# Substitutions in a nanobody designed against galectin

Target, galectin: MDCCKMSHQLPHHVSIPGGLYPFRVITVSGIVLQNAKRFYINFCTESDIAFHFNPRFDENTVVRNTEIQGVWGTEERSLPFNMPFRQGHSFTVSITCQAECYSVRVDDQHLLDYAHRLKGLQAIGHLEVGGDLELSKVSV

Starting nanobody, numbered sequentially along the chain: QLQLVESGGGLVQAGGSMRLSCAASRNAILFRMGWHRQAPGKQRELVAKIYRGAIRYADSVKGRFTISRDNTKNTVYLQMNSLKVEDTAVYYCAAGEFHDIPDYWGQGTQVTVSS

Backbone model:
Amino acid sequence: MDCCKMSHQLPHHVSIPGGLYPFRVITVSGIVLQNAKRFYINFCTESDIAFHFNPRFDENTVVRNTEIQGVWGTEERSLPFNMPFRQGHSFTVSITCQAECYSVRVDDQHLLDYAHRLKGLQAIGHLEVGGDLELSKVSV
Amino acid sequence: QLQLVESGGGLVQAGGSMRLSCAASRNAILFRMGWHRQAPGKQRELVAKIYRGAIRYADSVKGRFTISRDNTKNTVYLQMNSLKVEDTAVYYCAAGEFHDIPDYWGQGTQVTVSS
């Protein structure tokens, strides 16, 4: 694990040993590129994306969804306030797996909950980060 | 940067078979890999895609084409059986980080199916 702020080649994959379980916290820190269009954080099984977290600057929203067997579900797009990410600025996203949902904090402020659509949490053993950011730290 | 190199195209008789290969320069498992094709006078269209264990085919090729992946060789394959003249096209290997729009493309390989 890199303890310094170093750039990672994207997309970046990290294994989640033991998969997800209630109260497990995943943290992603980085810098959004100046001309960023989109970036993503994915929690994946071997075949599916359990939680796709996708800030979109070109649509001024954060898209959340799940992909099962190559088919996307219904997008969730609601936000409680303005876009929490800003082009050219650093961020820290903390995603806490809870029994019924993911709880997402950005820069230590709660943003949203995302209810589990894939319930086999222990099978969610992969984290992927990619898109228009400079990734500095991932903690799983 | 991801580089994609297609191989295996050429001339084949209708009803025949052909296998295309796409070698990737980086760990291909991180990408949504697929094949697209562009027939003369037509728009480029998706043929097949693979991401982890998820596979999808265009309706026009279901049951005849098979996409597969060899992770040890960073290579994606398209096995094309029961070829039709309508399958004549330039076939492109494509890769994307996430969305349906690929970020990287190969140079293309010509497949010509003669009657």

All structures were computed rather than measured, so every effect on binding is a prediction.

Step 1. With G53→K/H99→D/P102→Y, the nanobody was expected to be a much stronger binder than the starting design, which could not be placed reliably on the target. In CDR2, K53 now rested against target S47. In CDR3, D99 lay near the like-charged target E67, and Y102 made no lasting contact. No single substitution could be credited, and all three were carried forward as the running best.

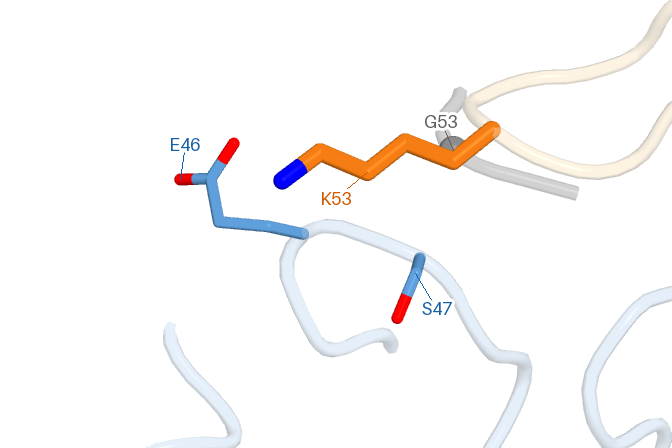
G53→K beside target E46 and S47, with the old side chain gray, the new one orange and target residues blue. Throughout, dashed lines are the polar contacts of just the one model drawn; some don't hold up in repeat predictions, and the text doesn't count them.

Step 2. E97→R, in CDR3, was expected to give a weaker binder. Glutamate had touched target P11 and hydrogen-bonded to target Y40 and the G131 backbone. Arginine kept the backbone bond and formed a salt bridge with target D132, which apparently did not make up for losing P11 and Y40. E97 was retained.

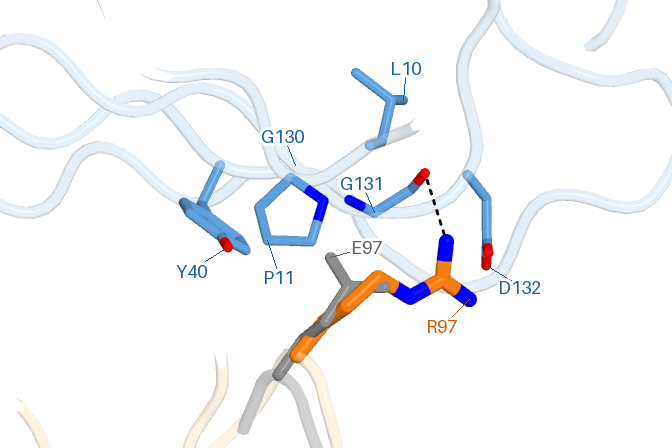
E97→R with target P11, Y40, G131 and D132.

Step 3. For R52→H/R56→Y/F98→L, the expectation was a much weaker binder, and the set was dropped. No dependable complex emerged. Previously, R52 had formed a salt bridge with target E128 and contacted target C44, T45 and S47, F98 had lain against target R38 and Y40, and R56 had only grazed target G70. Losing the charge pair or the aromatic ring may have been responsible.

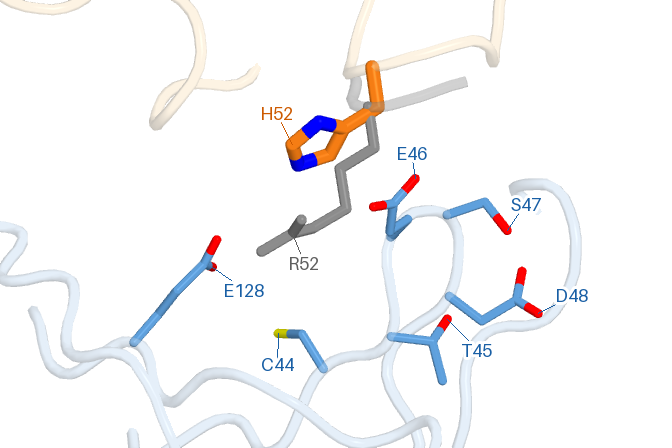
R52→H with target C44, T45, S47 and E128.

Step 4. The F98→Y variant was expected to be a stronger binder and became the running best. Tyrosine stayed against target Y40 but no longer touched target R38, while binder R52 lost its hydrogen bond to the target T45 backbone. The added hydroxyl may suit these partly polar surroundings, although the contacts did not explain the gain.

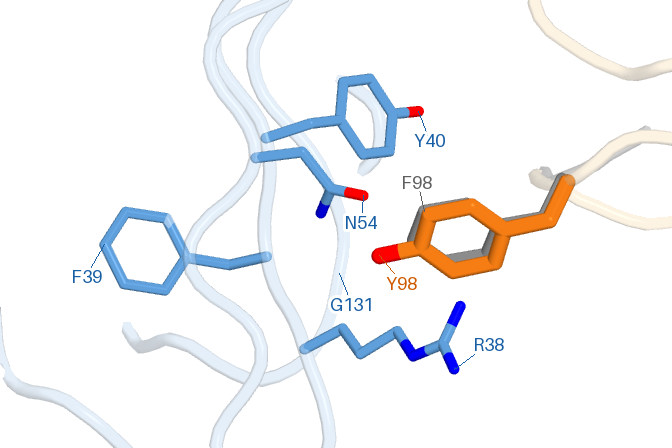
F98→Y with target R38, F39 and Y40.

Step 5. I55→T/Y98→W yielded what was expected to be a stronger binder, and both substitutions were kept. Where tyrosine had met only target Y40, the larger indole also reached target R38, F39 and N54. Position 55, in CDR2, had no persistent contact before or after. Broader packing was a plausible cause, but the tryptophan was not tested alone.

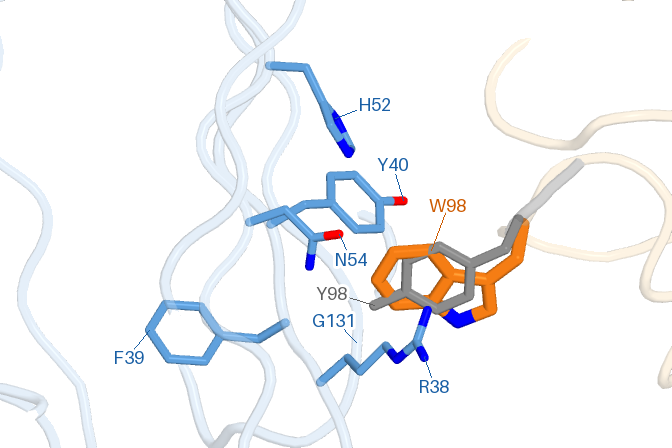
Y98→W with target R38, F39, Y40 and N54.

Step 6. After L30→V/R32→Y/Y51→R/W98→Y, the design was expected to be a stronger binder and became the running best. In CDR1, V30 kept leucine's contacts with target P11, H13 and E128 and added Y40, while Y32 replaced a salt bridge to target E67 with a hydrogen bond and packing. R51 still lay against target I49 but exchanged a hydrogen bond to target E128 for a salt bridge. Y98 touched only target Y40.

Elsewhere, binder I29 reached target H13, binder R52 left target S47 and met H126, and binder K53 formed a main-chain hydrogen bond with target E46. Better charge pairing and a closer loop fit may have outweighed the smaller ring at 98, though the contributions could not be separated.

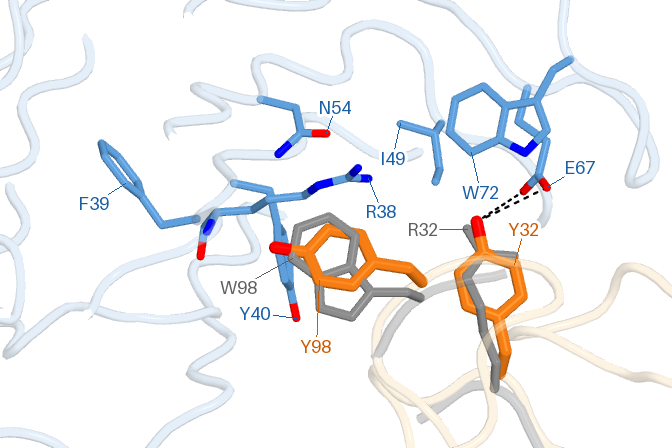
W98→Y and R32→Y with target R38, Y40, N54 and E67.

Step 7. A much weaker binder was expected from D99→E, so aspartate stayed. Both acids hydrogen-bonded to target W72 and sat near target E67. However, binder V30 lost target Y40, binder R51 lost target I49, and binder K53 lost its main-chain bond to target E46. The extra methylene may have displaced the neighbouring loops.

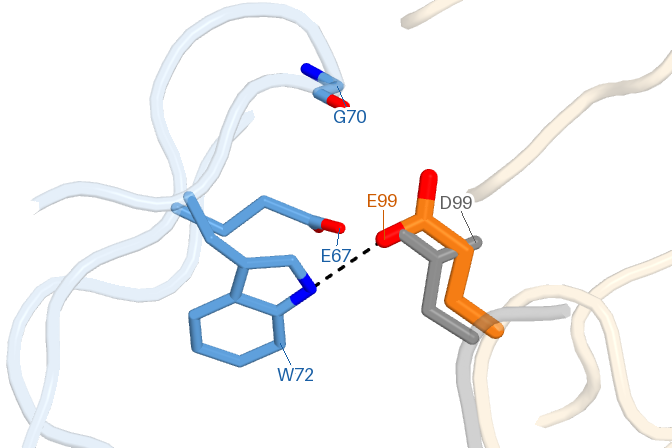
D99→E with target E67, G70 and W72.

Step 8. With A54→N/E97→L, the nanobody was expected to be about as strong a binder as the running best, which stood. N54 kept alanine's contact with target Q69 and added hydrogen bonds to target D48 and the S47 backbone. L97 held target P11 but gave up Y40 and G131, and binder I29, V30 and Y32 each lost some packing. The gains and losses may have cancelled.

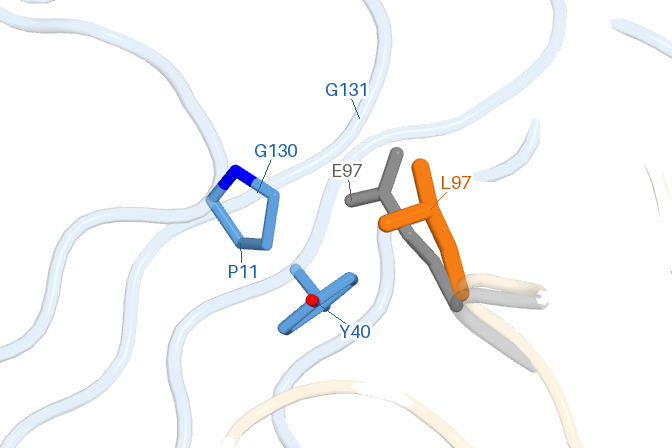
E97→L with target P11, Y40 and G131.

Step 9. V30→L/Y98→F was expected to produce a weaker binder and was not kept. Leucine touched target H12 instead of Y40, and phenylalanine added target R38 to the Y40 contact. Meanwhile, binder R26 lost its hydrogen bond to the target P11 backbone, and binder I29 and R51 parted from target H13 and I49, respectively. The result agreed with step 4, leaving leucine's share uncertain.

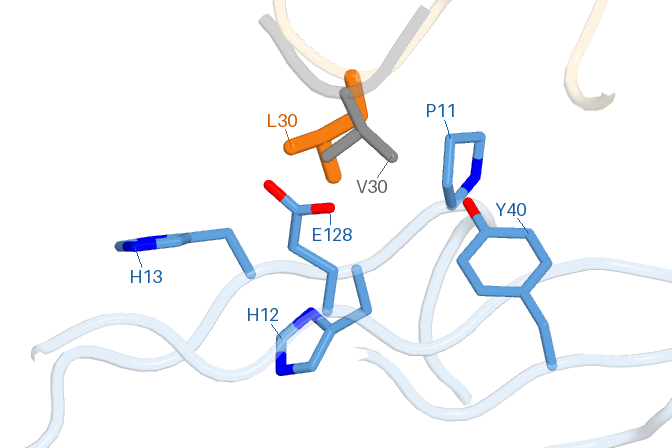
V30→L with target P11, H12, H13 and Y40.

Step 10. The Y32→N/R52→Y/E97→T/D99→T variant was expected to be a much weaker binder and was discarded. It had no well-defined position on the target. The replaced side chains had bonded to target E67, E128, Y40 and W72, respectively, so polar anchors were probably lost from all three loops at once.

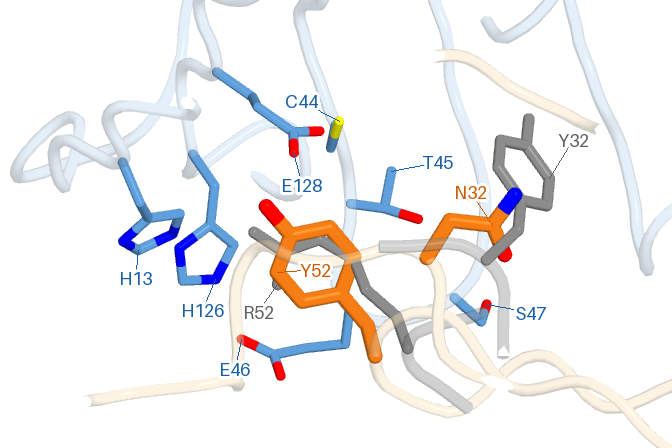
R52→Y and Y32→N with target C44, E46, H126 and E128.

Step 11. R26→K/I29→V/E97→Y/D99→G was expected to make a much weaker binder, leaving the running best unchanged. R26 had hydrogen-bonded to the target backbone at L10 and P11, I29 had touched target H13, and the two acids had bonded to target Y40, G131 and W72. Glycine may also have loosened CDR3, but without a reliable complex the cause remained open.

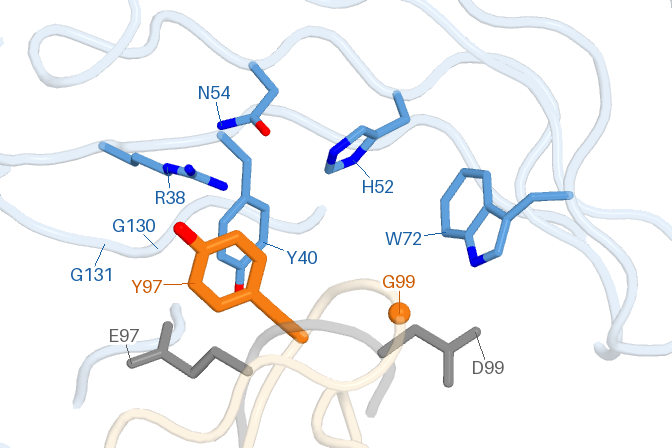
E97→Y and D99→G with target Y40, W72 and G131.

Step 12. On its own, Y32→H was expected to give a much weaker binder, and tyrosine was retained. Tyrosine had packed against target E67 and hydrogen-bonded to it, whereas histidine scarcely reached it. Binder R26 also lost its bond to target P11, and binder K53 its contact with target S47. The length and hydroxyl of tyrosine appeared to matter here.

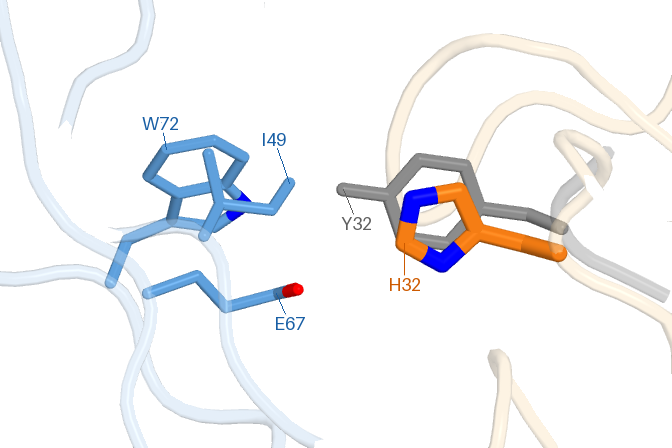
Y32→H with target I49, E67 and W72.

Step 13. For I29→V/R51→A/R52→H/E97→N, a much weaker binder was expected, and none was carried forward. The variant could not be positioned with confidence. It lacked both arginines that had paired with target E128, a likely cost, although the side chains facing target H13 and Y40 had changed too.

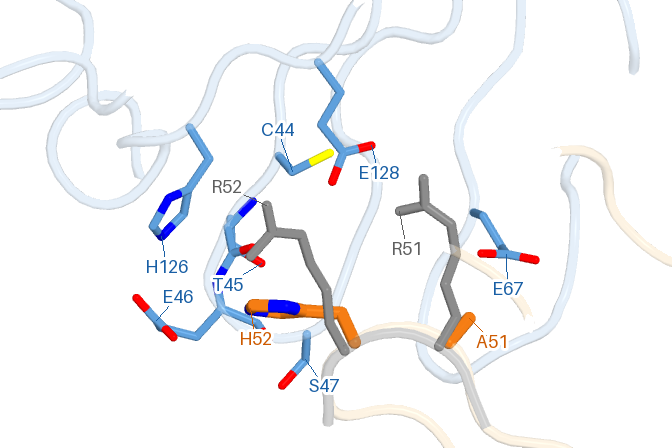
R52→H and R51→A, laid onto the earlier design's pose, with target C44, E46, H126 and E128.

Step 14. K53→M was expected to make neither a stronger nor a weaker binder, and lysine stayed. Methionine preserved both the packing against target E46 and S47 and the main-chain hydrogen bond to E46. This suggested that a long side chain could serve here without a positive charge.

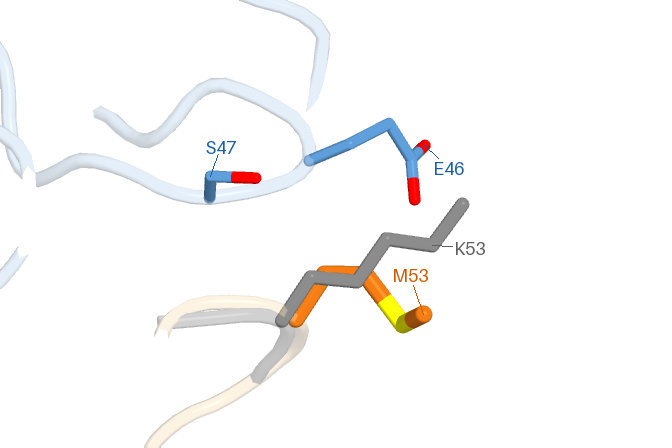
K53→M with target E46 and S47.

Step 15. Carrying N27→Y/V30→R/R51→Y, the design was expected to be a much weaker binder and was set aside. No trustworthy complex was obtained. N27 had made no stable contact, and tyrosine at 51 had been tolerated earlier, though it could not form the salt bridge to target E128. A further suspect was the bulky arginine in valine's place among target P11, H13 and Y40.

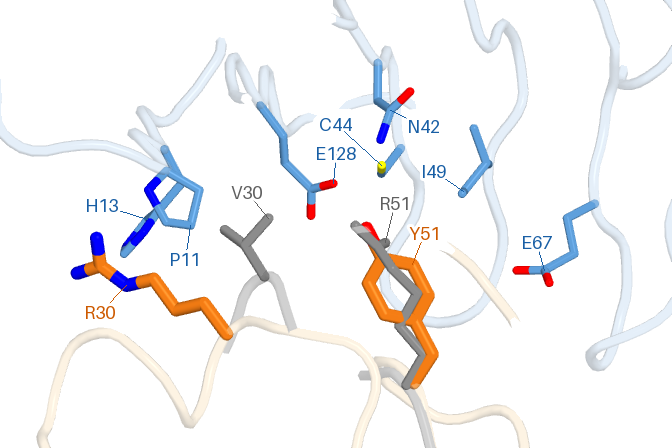
V30→R and R51→Y, laid onto the earlier design's pose, with target P11, H13, I49 and E128.

Step 16. A weaker binder was expected from R52→S, so arginine remained. Serine hydrogen-bonded to the target E46 backbone but gave up the salt bridge to target E128 and the packing against C44, E46 and H126. Binder R26 and V30 also lost contacts with target P11 and Y40, respectively. Arginine's reach and charge probably both contributed.

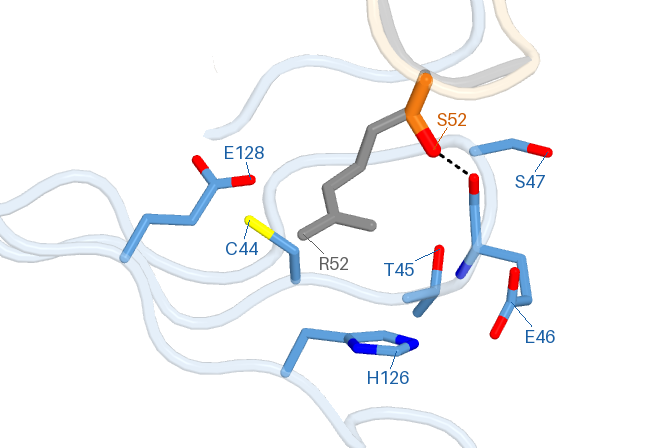
R52→S with target C44, E46, H126 and E128.

Step 17. The V30→L/R51→G/D99→F variant was expected to be a much weaker binder and was dropped. Its placement on the target was uncertain. Leucine at 30 had been compatible with earlier complexes, so the likelier causes were removal of the arginine facing target I49 and E128 and of the acid bonded to target W72.

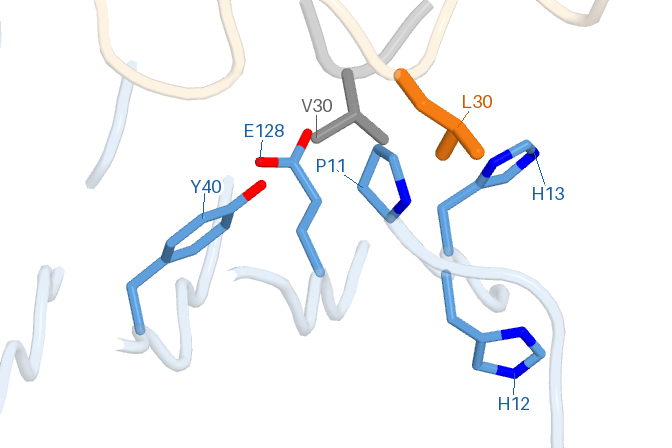
V30→L, laid onto the earlier design's pose, with target P11, H13 and Y40.

Step 18. R51→M/A54→Q was expected to yield a much weaker binder, and the running best stood. No reliable complex was found. Methionine resembles arginine in length but cannot pair with the charge of target E128, and glutamine may have crowded the spot where alanine met target Q69. Neither effect was isolated.

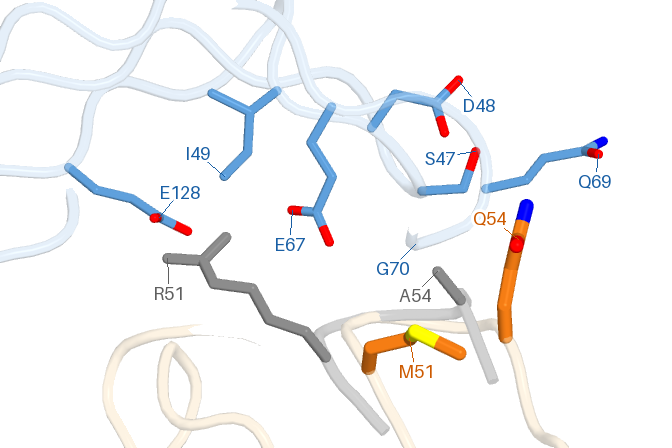
A54→Q and R51→M with target I49, Q69 and E128.

The best design overall came from step 6 and was expected to be a much stronger binder than the start. It carried L30→V/R32→Y/Y51→R/G53→K/I55→T/F98→Y/H99→D/P102→Y.

Final nanobody: QLQLVESGGGLVQAGGSMRLSCAASRNAIVFYMGWHRQAPGKQRELVAKIRRKATRYADSVKGRFTISRDNTKNTVYLQMNSLKVEDTAVYYCAAGEYDDIYDYWGQGTQVTVSS

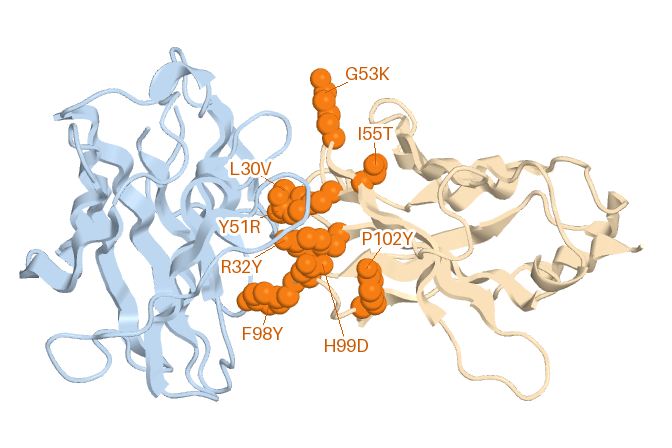
The final complex, with the target pale blue, the binder pale orange and side chains that differ from the start as orange spheres.

Taken together, the predictions favored an interface shared among all three binder loops. In CDR1, they favored tyrosine at 32 to reach target E67, compact hydrophobic residues at 29 and 30 against target H13, and arginine at 26 bonded to the target backbone. In CDR2, they favored arginines at 51 and 52 paired with target E128, while 53 accepted lysine or methionine. In CDR3, they favored glutamate at 97 for target Y40 and G131, an aromatic ring at 98 against Y40, with tyrosine preferred to phenylalanine, and the short aspartate at 99 for target W72, despite the like charge nearby.

Single substitutions argued against histidine at binder position 32, serine at 52, a reversed charge at 97 and a longer acid at 99. Every variant that gave up R51 was also predicted to bind much more weakly, although each carried other changes. Even a conservative substitution could be costly in these models, and such losses came with disturbed contacts in neighbouring loops.